Biochemist: A methionine sits on a helix of Streptomyces chorismate mutase, with leucine and isoleucine nearby and charged residues around them. That is our site.

The target sequence is MQQTESTAPADVSALRADLDVVDAEIRALVERRRELSREIQRIRQSAGGTRTDLAREMSVISPYAEVYGRQGTAIAMALLEICRGTGAAAR

The starting minibinder is MSRKEVQKRLKKLIFKADKKAKKYEKKFPPASPEYLAIAFIELAKKKIESGDDDFSKSDVKTIRDSMKILKKAGVDLSEDIKEIEELIKEL

Structural biologist: The binder lays its second helix across that methionine, the target's M58. All structures and binding effects here are inferred by computation, not observed.

Biochemist: What does A39S/D52G do to the binder?

Structural biologist: It is predicted to weaken binding greatly, and no reliable pose emerges. Originally, A39 rests on the target's M58, while loop residue D52 forms a salt bridge with its R51. Serine adds polarity at a greasy contact and glycine removes the charge, so either could be responsible.

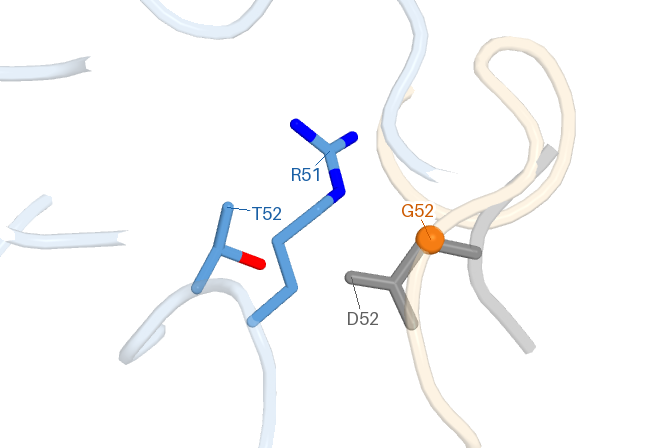
D52G, laid onto the earlier design's pose near target R51 and T52, with the old side chain gray, the new residue orange and the target's residues blue. These views use one predicted model apiece and draw its polar contacts as dashes; the description keeps to bonds found in a majority of the models.

Biochemist: How about L43I/S50N/D59S?

Structural biologist: The predicted effect is negative, again with an uncertain pose. L43, on the second helix, had touched the target's E57, M58, I61 and M77. S50 had hydrogen-bonded to the target's R51, and D59, on the third helix, lay against its L54. Isoleucine's earlier branch may fit poorly, but the three effects cannot be separated.

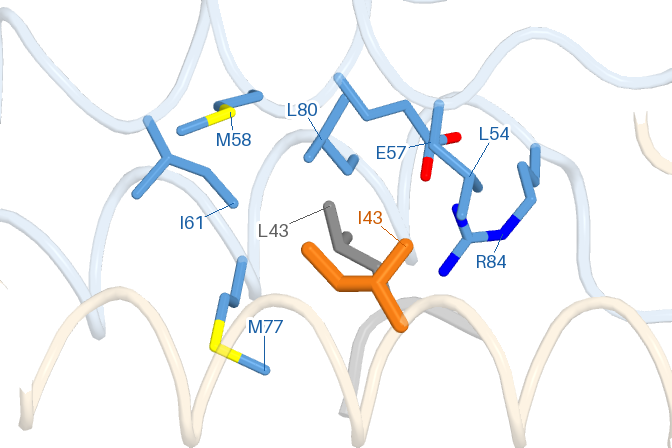
L43I among target E57, M58, I61 and M77.

Biochemist: And F28Q alone?

Structural biologist: That is predicted to diminish binding. Binder residues F28 and K26 both lose backbone hydrogen bonds with the target's R70, and glutamine finds no lasting contact. Perhaps the aromatic ring helps position its loop.

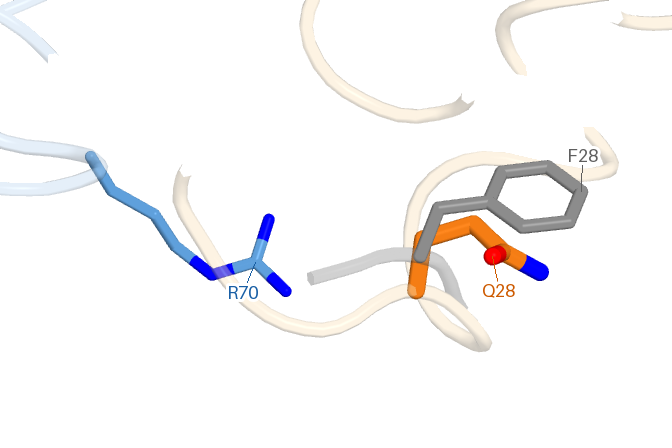
F28Q near target R70.

Biochemist: What happens with K47H?

Structural biologist: It is predicted to strengthen binding, and this candidate becomes the current lead. On the second helix, lysine hydrogen-bonded to the target's T52 and touched L54. Histidine lies against the target's T52, L54 and R84, and hydrogen-bonds to E57 and R84. A compact ring that can both donate and accept hydrogen bonds plausibly suits these oppositely charged neighbors.

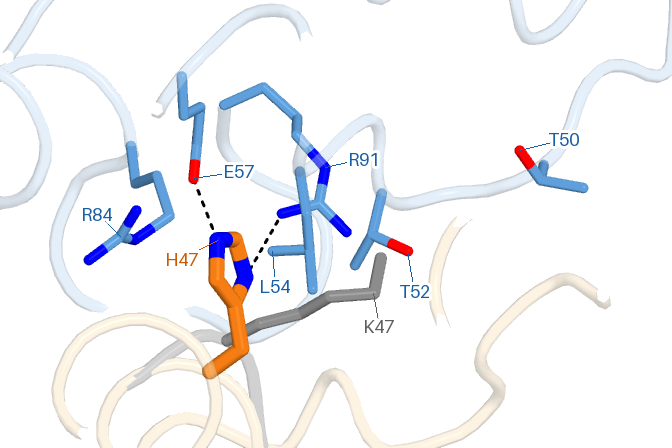
K47H beside target T52, L54, E57 and R84.

Biochemist: What about adding E25Y/K46R?

Structural biologist: The pair is predicted to boost binding, so both join H47 in the current lead. On the first helix, Y25 leans on the target's R70, replacing a backbone hydrogen bond. On the second, R46 keeps lysine's contact with the target's M77 and adds a salt bridge to E81, probably helped by its broad charged tip. Either substitution could supply the gain.

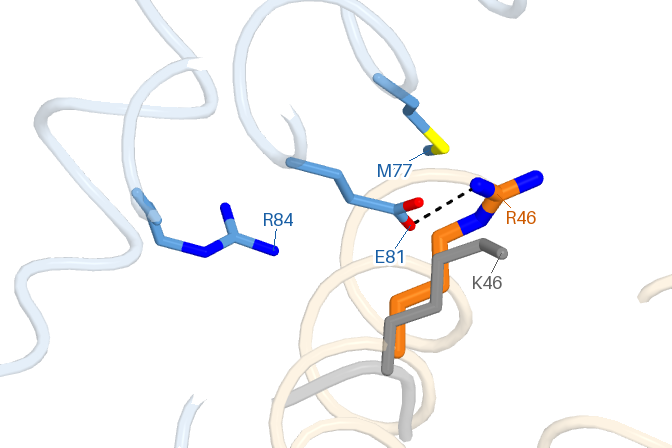
K46R with target M77, E81 and R84.

Biochemist: Suppose we apply Y25E/H47K.

Structural biologist: Those reversions are predicted to destabilize the complex. E25 regains its backbone bond with the target's R70, but the tyrosine contact goes, and K47 lacks histidine's bonds to the target's E57 and R84. R46 evidently cannot make up for losing both rings.

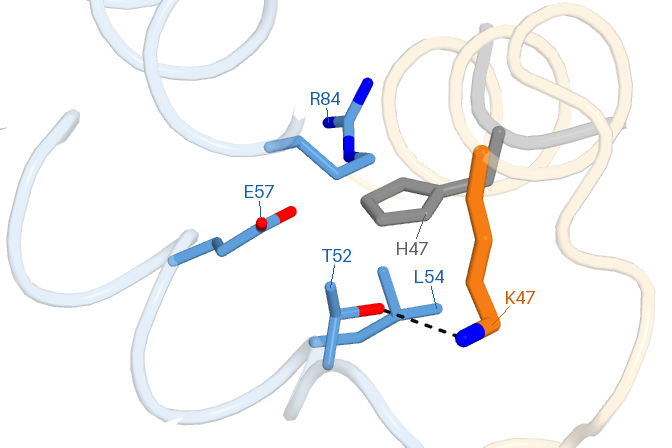
H47K near target T52, L54, E57 and R84.

Biochemist: How does L36I/L43Y/R46M fare?

Structural biologist: Its predicted effect is strongly negative, and its placement is unresolved. In the current lead, L36 and L43 both cover the target's M58. Tyrosine may be too bulky at 43, and methionine cannot preserve R46's salt bridge to the target's E81.

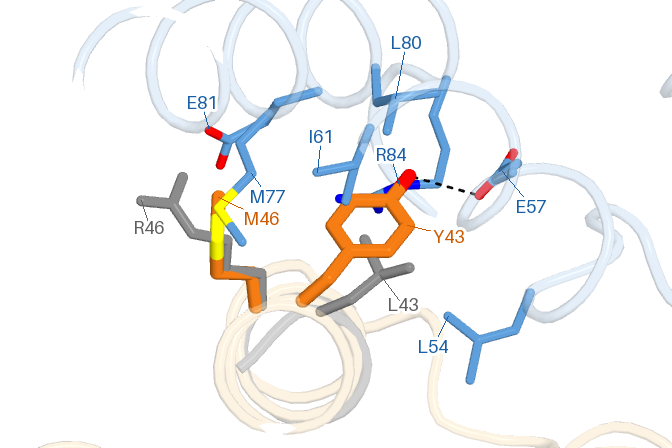
L43Y and R46M near target I61, M77 and E81.

Biochemist: What follows from F55L/D59E?

Structural biologist: They are predicted to weaken binding sharply. Loop residue F55 had covered the target's T52 and L54, whereas leucine only grazes L54. E59 remains close to the like-charged D53 of the target, and keeps aspartate's hydrogen bond to the L54 backbone but not the one to A55. The binder's H47 also loses hold of the target's R84.

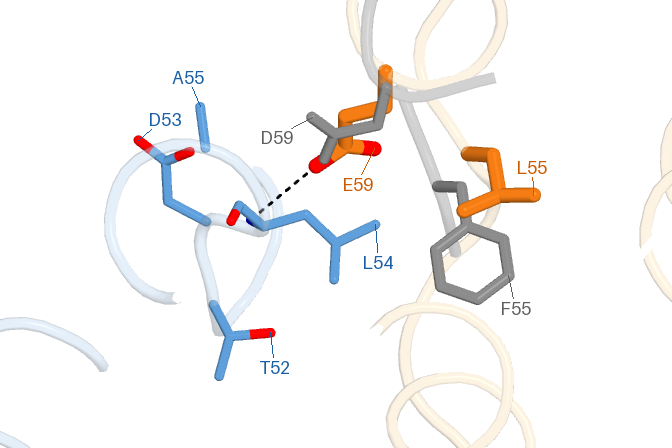
F55L and D59E by target T52, D53, L54 and A55.

Biochemist: And L36F/F55Y/D59N?

Structural biologist: This candidate is predicted to diminish binding greatly. F36 extends from the target's M58 to S62 and A65, Y55 keeps phenylalanine's partners, and N59 removes the repulsion with the target's D53. The backbone bond to the target's A55 disappears again, but the contacts hardly explain so large a drop.

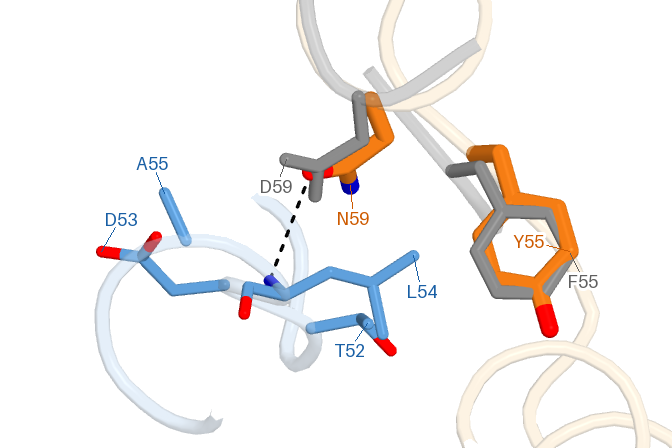
F55Y and D59N alongside target T52, D53, L54 and A55.

Biochemist: Where does F40M/E42D/D59Y leave things?

Structural biologist: It is predicted to destabilize the complex severely, with no dependable pose. Along the second helix, F40 had touched the target's L54 and M58, and E42 its M77. Tyrosine at 59 may crowd the backbone that aspartate bonded to, though that is conjecture.

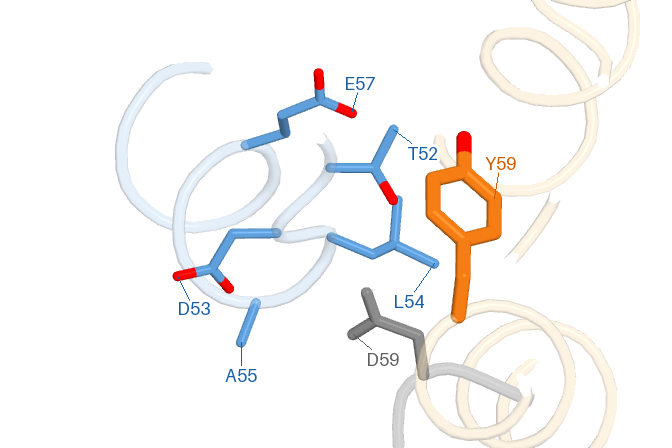
D59Y near target D53, L54 and A55.

Biochemist: What of A31L/Y35H/R46Y?

Structural biologist: The predicted effect is very negative, and the binding arrangement is unclear. Loop residue A31 had sat against the target's E66, while Y35 leaned on its R70 and hydrogen-bonded to T73. Histidine may fall short of that bond, and tyrosine at 46 gives up the positive charge facing the target's E81.

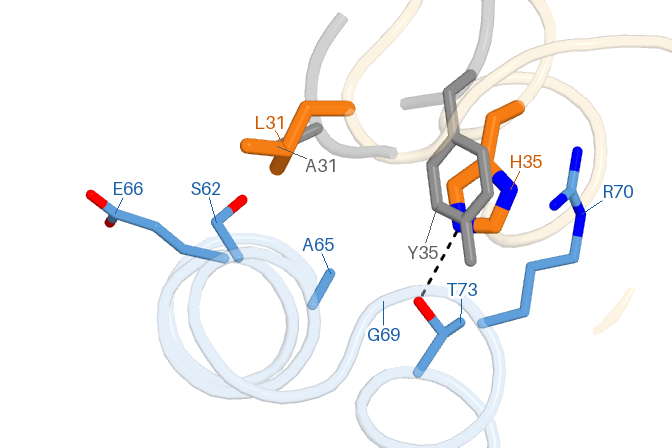
A31L and Y35H near target E66, R70 and T73.

Biochemist: How does P30R/Y35Q/S50Y compare?

Structural biologist: It is predicted to weaken binding substantially. R30 keeps proline's contact with the target's G69 and bonds to the V67 backbone. Y50 bonds to the target's E81, where serine had no lasting partner. But Q35 loses tyrosine's grip on the target's R70 and T73, which, perhaps with the loss of proline's rigidity, may outweigh the additions.

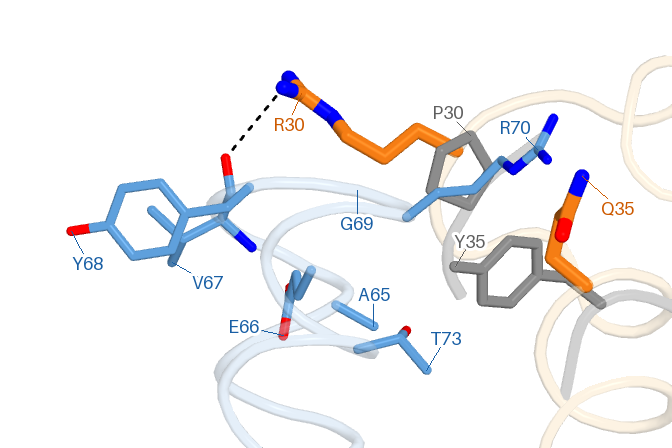
P30R and Y35Q with target V67, G69, R70 and T73.

Biochemist: And A44E/R46Y?

Structural biologist: Together they are predicted to diminish binding steeply, leaving the pose in doubt. A44 had just brushed the target's L54, so glutamate could bring a charge beside that hydrophobic residue. Y46 again forfeits the salt bridge to the target's E81.

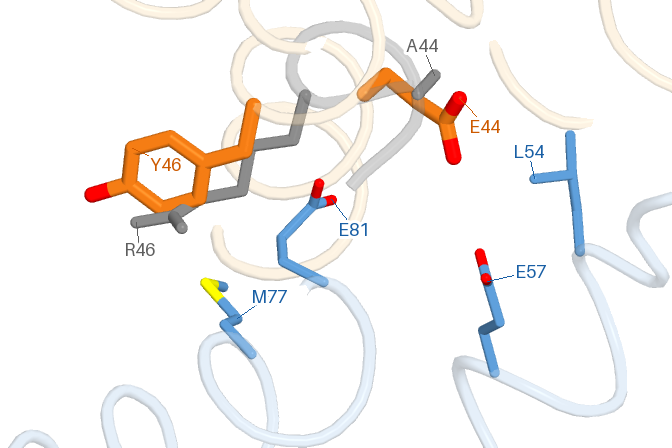
A44E and R46Y near target L54, E57, M77 and E81.

Biochemist: What does L43A do by itself?

Structural biologist: Its predicted effect is strongly negative. Leucine nestled among the target's L54, E57, M58 and I61, whereas alanine scarcely reaches E57, I61 and M77. That probably leaves a gap in the hydrophobic center of the interface.

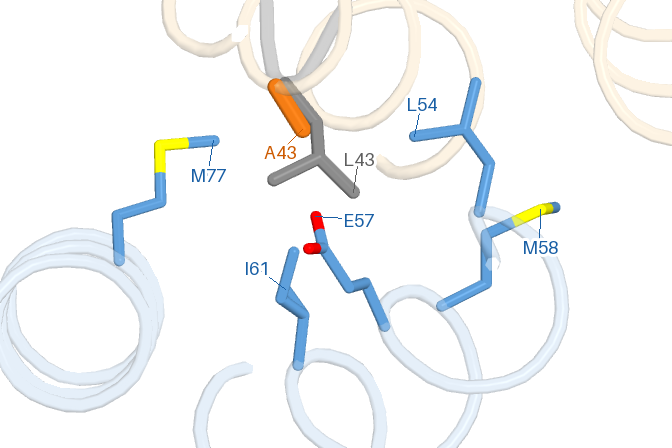
L43A amid target L54, E57, M58, I61 and M77.

Biochemist: How about F40Y/H47E?

Structural biologist: The pair is predicted to destabilize the complex greatly. Y40 retains phenylalanine's contacts and adds a hydrogen bond to the backbone of the target's A55. E47 forms a salt bridge with the target's R84 but sits close to its E57, histidine's former partner. That repulsion is a plausible cause, although tyrosine may contribute.

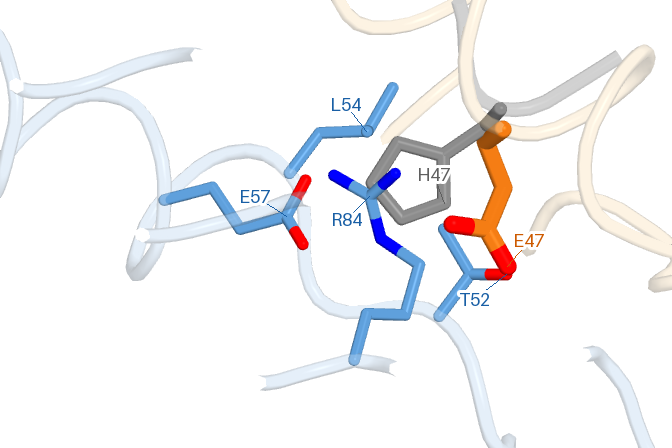
H47E beside target T52, L54, E57 and R84.

Biochemist: And F40A/E42D/S50A?

Structural biologist: This candidate is predicted to stabilize the complex and becomes the current lead. A40 keeps the target's M58 but releases L54, D42 still touches its M77, and position 50 remains without a lasting partner. The binder's L43 also gains the target's M77. Less bulk may let the helix settle, and alanine favors helices, but no substitution can be singled out.

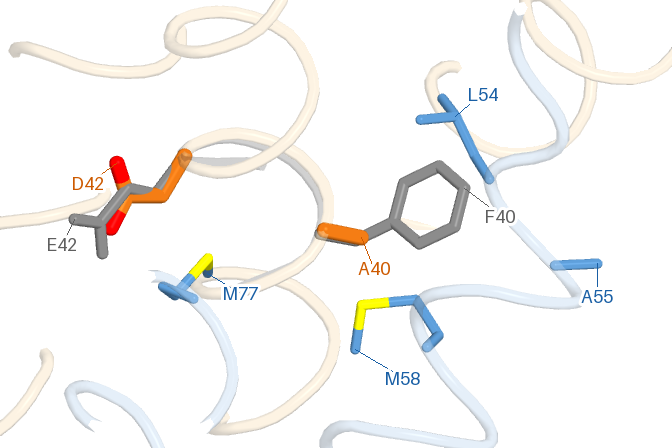
F40A and E42D near target L54, M58 and M77.

Biochemist: Which design is best overall?

Structural biologist: That one, carrying E25Y/F40A/E42D/K46R/K47H/S50A. Its predicted binding is far stronger than the starting design's, and its interface is modelled with confidence.

Its sequence is MSRKEVQKRLKKLIFKADKKAKKYYKKFPPASPEYLAIAAIDLAKRHIEAGDDDFSKSDVKTIRDSMKILKKAGVDLSEDIKEIEELIKEL

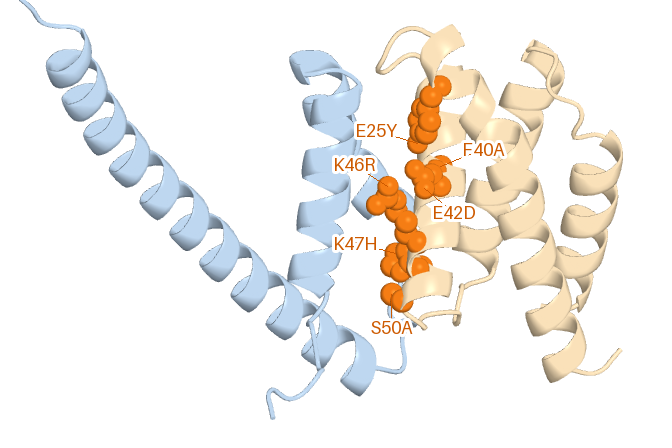
The final complex, with the target pale blue, the binder pale orange and side chains that differ from the start as orange spheres.

Biochemist: So what does this target want from a binder?

Structural biologist: The predictions favor leucine at 43, filling the patch around the target's M58, I61 and M77, and histidine at 47, between its T52, E57 and R84. Those have support from single substitutions, as does keeping F28.

On less direct evidence, they favor arginine at 46 facing the target's E81, tyrosine at 35 against its R70 and T73, and aspartate at 52 for its R51. Binder residues L36 and a small A40 cover the target's M58, while F55 and D59 hold its T52 to L54 stretch.

They argue against shrinking L43 and, more tentatively, against an acid at 47, an uncharged residue at 46, or replacing Y35 or D59. Extra hydrogen bonds do not by themselves ensure stronger predicted binding.